The target is a DinB family protein from Bacillales. Its binding site combines a long, proline-rich loop, a second, largely hydrophobic loop and the adjoining helices. The binder is a 63-residue minibinder.

Target sequence: MNTNQAFREEVLEAVSDLSYEELNQKISDDKWTIMQVLEHLYLMEEMIVARVWHQLQNGEDKPAEKKPFHLTTDRSRKVPAPPQVTPSEEKRTLEEMKMKLAASRTKLEDVTKRVETEELQKKSFPHPIFGDMDLAQWIEFIGYHEKRHLLQIEELKAEMN

Starting binder sequence: MSNMSLEEFRERQDALKKLQRKFANSGKYLGDLSDDEQFLLVAGISDDRPFTPEEKEKFKLNR

In silico complex, binder last:
Amino acid sequence: MNTNQAFREEVLEAVSDLSYEELNQKISDDKWTIMQVLEHLYLMEEMIVARVWHQLQNGEDKPAEKKPFHLTTDRSRKVPAPPQVTPSEEKRTLEEMKMKLAASRTKLEDVTKRVETEELQKKSFPHPIFGDMDLAQWIEFIGYHEKRHLLQIEELKAEMN
Amino acid sequence: MSNMSLEEFRERQDALKKLQRKFANSGKYLGDLSDDEQFLLVAGISDDRPFTPEEKEKFKLNR
């Protein structure tokens, strides 16, 4: 959870001084707005946490080797989001989006409060690139995924100027 | 103990894009796949942009 907290704080700091217009500005049709990037983080955390609970409740024991998911911070390749984690076209205030992000983070923290790391490590499900990751790895991956998108937010900010 | 290099990571991302293109050309809808198949095909790695209009049509996302 420490890296998850640190990366989330960096994301929130990076957007803290942006106006409503800047957050919702569409620079080009082939890029998300900064607000859409933030909504994507919310949707990804929600989806991963839901799958973690599903595997805790229904999955067979299947430990997995540590995977190098920190590589997800390399943005030299970009892929489209699946519908489940595609942000909407809705314009939002930063406060509305921060409430959503706090809610998904609370659900993530609830996992680590109720389930020991050792139990999380007994189950896994596959990542499309890295293969099987155990549930503790999936939780840590959320932070690195947010770091990847922090870099995207910084790129978008640079393009606004 | 995976020893995946940055270059291998990028190659696997490229392979996933090829698989997505293969799916787009198959005539199947994304919603016809199980949740696990959808997750493996498009979720969980890198989701940096919207689908283009062409991709939306090929993936039949509005069905």
């Amino acid at each position: 959870m420490n890296t998850n907290q640190a990366f989330r704080e960096e994301v929130l700091e990076a957007v803290s001084d942006l106006s409503y217009e800047e957050l919702n500005q569409k620079i080009s049709d082939d890029k998300w707005t900064i607000m859409q990037v933030l909504e994507h983080l919310y949707l990804m955390e929600e989806m991963i946490v839901a799958r973690v609970w599903h595997q805790l409740q229904n999955g067979e024991d299947k430990p997995a080797e540590k995977k190098p998911f920190h590589l997800t911070t390399d943005r030299s390749r970009k892929v489209p989001a699946p519908p489940q984690v595609t942000p909407s076209e809705e314009k939002r205030t930063l406060e509305e989006m921060k409430m959503k992000l706090a809610a998904s983070r609370t659900k993530l923290e609830d996992v680590t409060k109720r389930v020991e790391t050792e139990e999380l490590q007994k189950k896994s499900f596959p990542h499309p690139i890295f293969g099987d990751m155990d549930l503790a790895q999936w939780i840590e991956f959320i932070g690195y995924h947010e770091k990847r998108h922090l870099l995207q937010i910084e790129e978008l900010k640079a393009e606004m100027n | 103990m995976s020893n995946m290099s940055l270059e291998e990571f990028r190659e696997r991302q490229d392979a996933l894009k090829k698989l997505q293109r293969k799916f787009a050309n198959s005539g199947k809808y994304l919603g016809d796949l199980s949740d696990d198949e959808q997750f493996l095909l498009v979720a969980g790695i890198s989701d940096d942009r919207p689908f283009t209009p062409e991709e939306k049509e090929k993936f039949k996302l509005n069905r």

All structures are computed, and each effect comes from comparing predicted interfaces, not from measurement.

In the starting design, binder helix 1 lies against target L71, D74, R77 and I129. Helix 2 meets target M47, R51 and P126, and the binder loop that follows runs along target K78 to P82. Each round mutates the current lead, initially this design.

In round 1, with Q38->L/P50->M introduced, predicted affinity holds steady. In binder helix 2, leucine replaces a hydrogen bond to target Q84 with simple packing. In the loop, binder M50 keeps the proline's contact with target W32 and exchanges target K31 for T86. Neither mutation is kept.

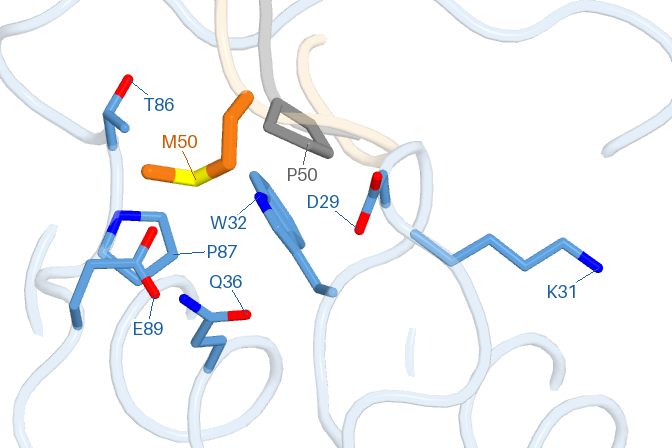
P50->M near target K31, W32 and T86, with the old side chain gray, the new one orange and target residues blue. These views use one predicted model apiece and draw its polar contacts as dashes; some don't hold up in repeat predictions, and the text doesn't count them.

For this binder, F39->M in round 2 is predicted to be binding-neutral. The helix 2 phenylalanine rests against target M47, R51, F125 and W138, whereas methionine reaches only M47. The ring's broad contact apparently adds little, and the current lead stands.

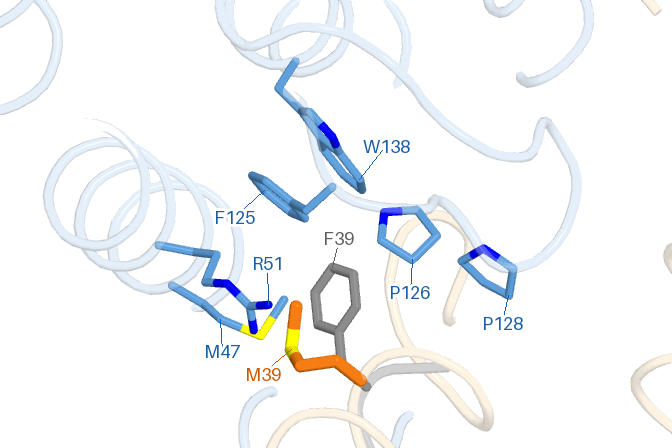
F39->M beside target M47, R51, F125 and W138.

Round 3 models F39->Q, which appears to leave binding unaffected. Glutamine gives up the aromatic packing but lies against target R51 and hydrogen-bonds to it, while binder V42 picks up target Q84. These contacts may offset the loss, but the mutation is not retained.

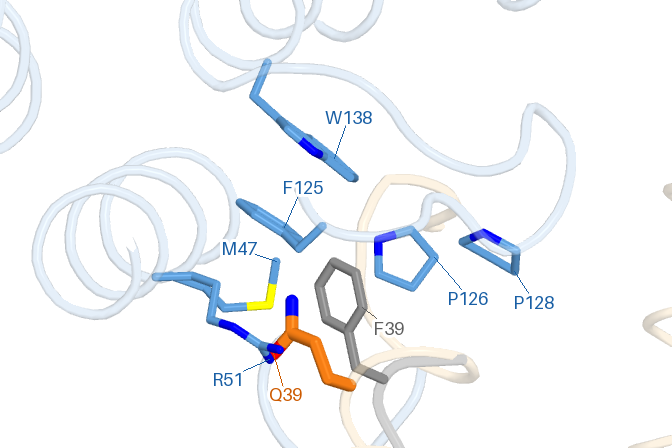
F39->Q with target M47, R51, F125 and W138.

When L30->R/F51->V is applied in round 4, predicted binding persists unchanged. Binder loop position 30 loses target P83, and the small valine only grazes target P80 and A81, where phenylalanine covered P80 through P82. Neither original side chain seems essential in this background, and the current lead stays.

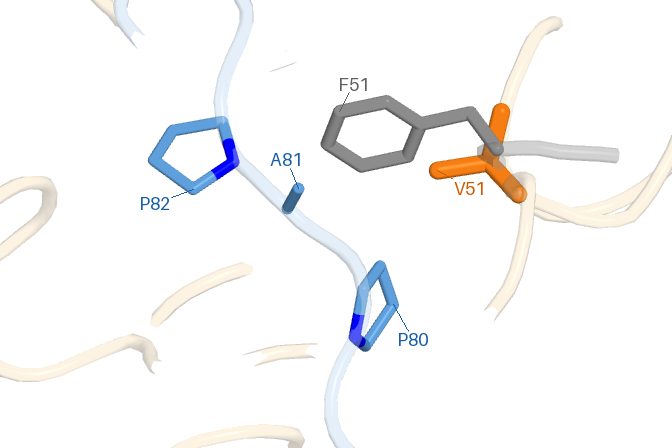
F51->V next to target P80, A81 and P82.

If D47->L/D48->R is introduced, as in round 5, the computed verdict for binding is no change. Binder D47 lay against target P80 and A81, and binder D48 formed salt bridges with target R75 and R148. Neither replacement holds a stable contact, and the binder shifts position. The contacts do not explain why this costs so little, and the pair is set aside.

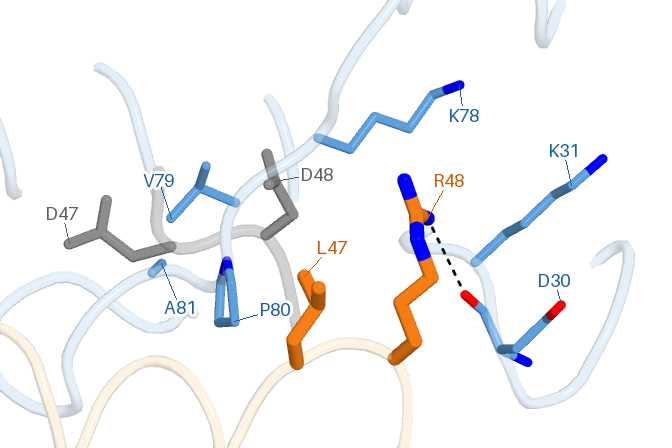
D47->L/D48->R near target D30, K31 and K78 to A81, with the old binder superposed on the new pose.

Round 6 evaluates F39->I, and the variant is predicted to bind about as tightly as the current lead, which is retained. Isoleucine is hydrophobic but lacks the ring that met target F125 and W138. The variant cannot be placed reliably, so its contacts remain uncertain.

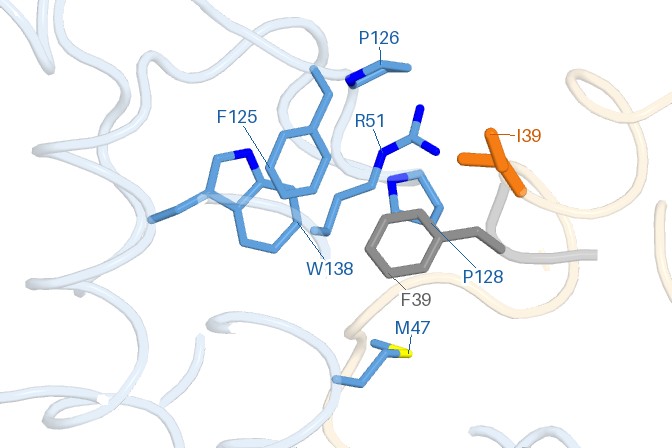
F39->I among target M47, R51, F125 and W138.

With S46->H introduced in round 7, predicted affinity rises sharply. The binder loop serine only skimmed the target. Histidine packs against target P80, A81 and P82, and its backbone hydrogen-bonds to target H149. The larger ring plausibly fills space that serine left open and anchors the loop. Binder K17 and L40 also gain target P80 and P128, respectively, though a few other contacts lapse. This variant becomes the current lead.

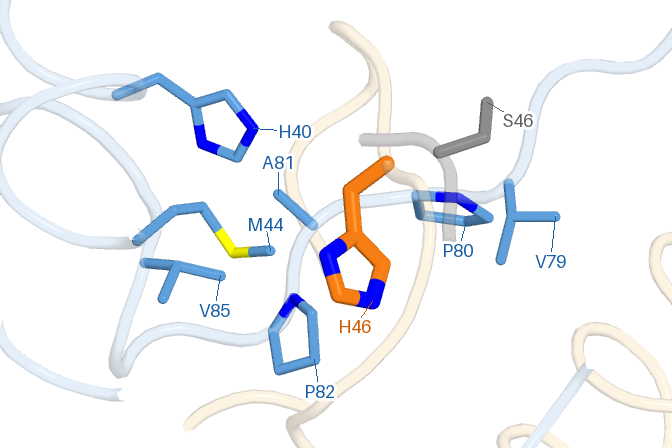
S46->H with target H40, M44, P80, A81 and P82.

In round 8, Q20->F is predicted to hinder binding severely. Binder Q20, in helix 1, hydrogen-bonds to the backbone of target P80. Phenylalanine cannot make that bond and leans on target V79 instead, while binder I45 loses target H127 and F141. Hydrophobic bulk seems a poor substitute for this polar contact, so glutamine stays.

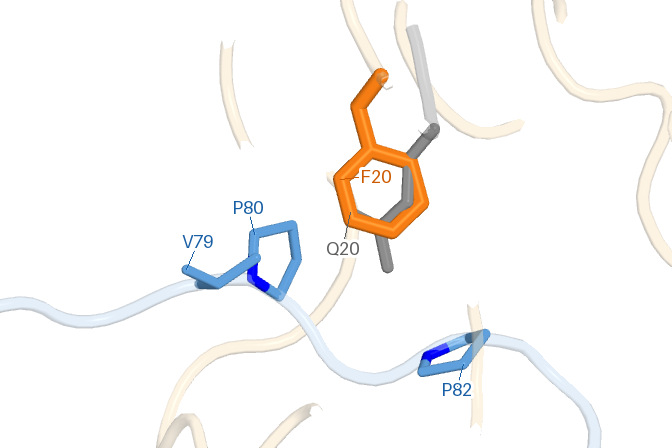
Q20->F beside target V79, P80 and P82.

Round 9 models S2->H/H46->I, which appears to impair binding greatly. In the current lead, binder S2 makes a backbone hydrogen bond with target K66, and binder H46 sits against target P80 to P82. The variant has no dependable modeled placement. Loss of the H46 ring is a plausible cause, but the two mutations cannot be separated, and both are dropped.

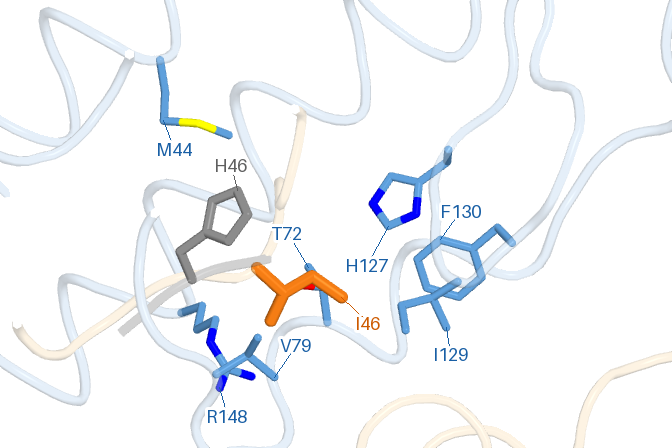
H46->I with target M44, V79, H127 and R148.

When F9->Y is applied in round 10, binding is expected to weaken greatly. Both rings, on binder helix 1, contact target L71, T72, I129 and F130. Farther along the helix, however, binder L16 loses target V79, and binder K17 and Q20 lose target P80. The added hydroxyl may suit this mostly nonpolar patch poorly and displace the helix. Phenylalanine is retained.

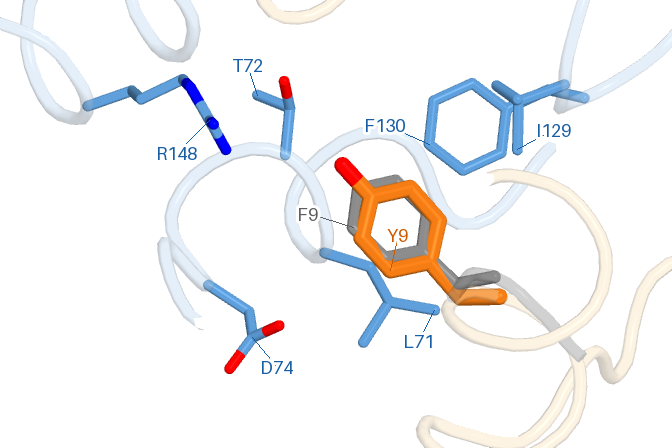
F9->Y among target L71, T72, I129 and F130.

For L16->Y/R49->K in round 11, the computed verdict is improved binding. Tyrosine in binder helix 1 meets the same target V79, P128 and I129 as leucine, perhaps covering them more fully. In the binder loop, arginine packed against target P80, whereas lysine only brushes that stretch. Neither mutation can be credited alone, and both enter the current lead.

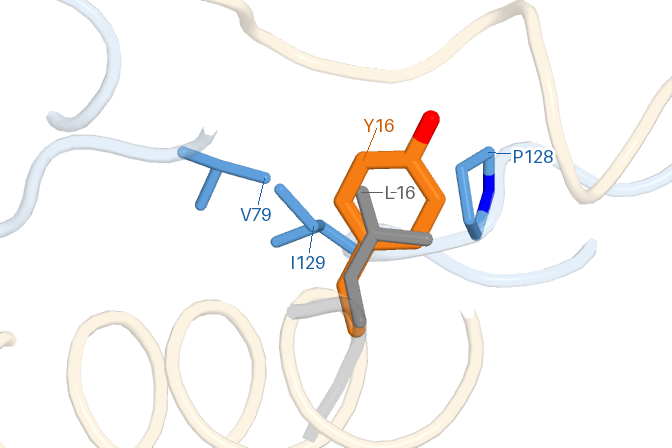
L16->Y against target V79, P128 and I129.

Round 12 evaluates R10->F/F59->L, and the result is a looser predicted binder than the current lead. Phenylalanine in binder helix 1 still touches target D74 and R77 but forfeits arginine's salt bridge to D74 and hydrogen bond to target S76. In helix 3, leucine loses the ring's packing on target P82 and P83 and a backbone hydrogen bond to target Q84. Either loss could be responsible, and the pair is discarded.

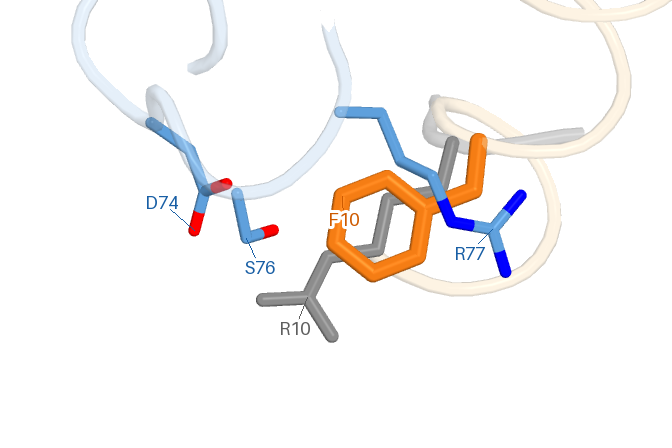
R10->F beside target D74, S76 and R77.

With D35->E/F51->L introduced in round 13, modeled affinity rises. Glutamate in binder helix 2 gives up aspartate's salt bridge to target R51, and the loop leucine keeps target P80 but not A81 or P82. Binder Q20 gains packing against target P80, yet the contacts mostly thin out and do not readily explain the gain. Both mutations are carried forward.

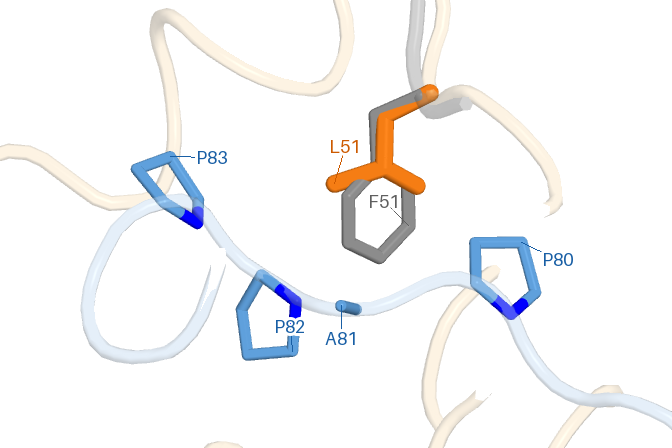
F51->L alongside target P80 to P83.

In round 14, L30->F/L40->Y is computed to be binding-neutral. Binder F30 settles against target Q84, which leucine scarcely reached, and binder Y40 adds target H127 to the existing contacts with P126 and P128. Binder Q20 and K49 meanwhile lose some packing, possibly cancelling any benefit. The current lead is unchanged.

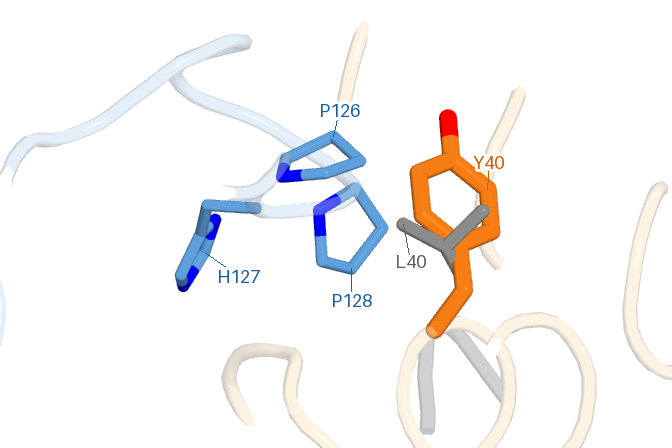
L40->Y next to target P126, H127 and P128.

Round 15 models I45->L/K49->R, which appears to impair binding. In the binder loop, leucine keeps target F141 and R148 but loses isoleucine's contacts with target H127 and I129, suggesting that side-chain branching matters here. Arginine also gives up lysine's packing against target K78 and P80, so the cause may be shared. Neither mutation is adopted.

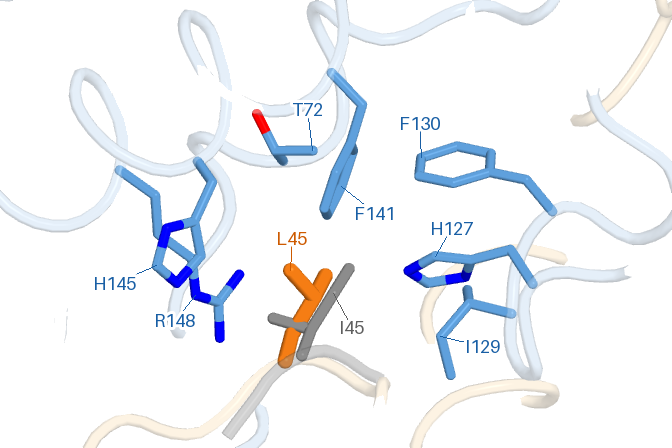
I45->L among target H127, I129, F141 and R148.

When L41->E is applied in round 16, binding is predicted to weaken greatly. Either side chain at this binder helix 2 position makes only glancing contact with target P82, so direct contacts do not account for the result. A charge may disturb the binder's own hydrophobic packing, consistent with binder Q20 and K49 losing their packing against target P80. Leucine is kept.

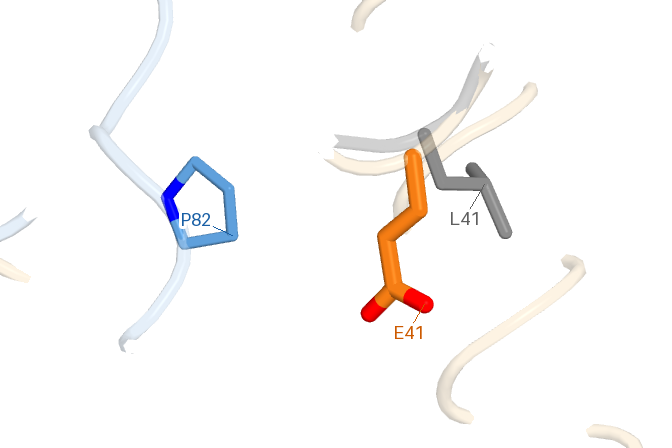
L41->E near target P82.

The best design overall comes from round 13 and carries L16->Y/D35->E/S46->H/R49->K/F51->L. It is predicted to bind far better than the starting design, and its interface is modeled with confidence.

Final binder sequence: MSNMSLEEFRERQDAYKKLQRKFANSGKYLGDLSEDEQFLLVAGIHDDKPLTPEEKEKFKLNR

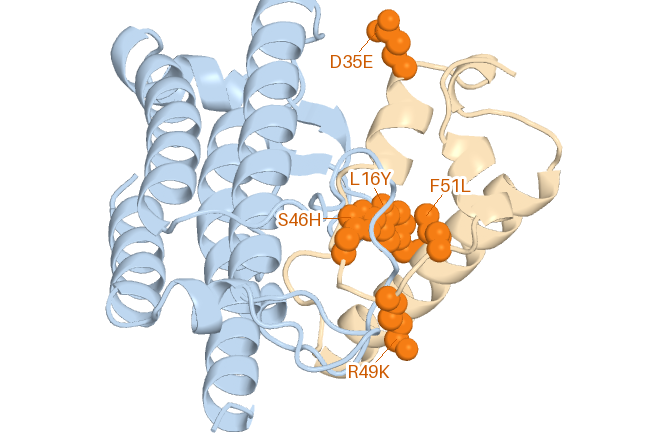
The final complex, with the target pale blue, the binder pale orange and side chains that differ from the start as orange spheres.

The predictions favor a binder that fits closely against both the target's V79 to P83 stretch and its loop around I129. Histidine at binder position 46 gives the clearest gain. Binder helix 1 does best with phenylalanine at 9 against the nonpolar patch and glutamine at 20 to hydrogen-bond to the target backbone, while helix 2 prefers leucine at 41. Evidence from paired mutations also supports binder R10 for its salt bridge, Y16, I45 and F59 for packing, and E35, K49 and L51, although their individual contributions are unresolved.

Binder positions 30, 38, 39, 40, 47, 48 and 50 tolerate the replacements examined, so extensive contact alone does not mark a residue as essential. The predictions argue most strongly against a ring hydroxyl at binder position 9, an aromatic replacement for the hydrogen bond at 20, a negative charge at 41, and the combined change S2->H/H46->I.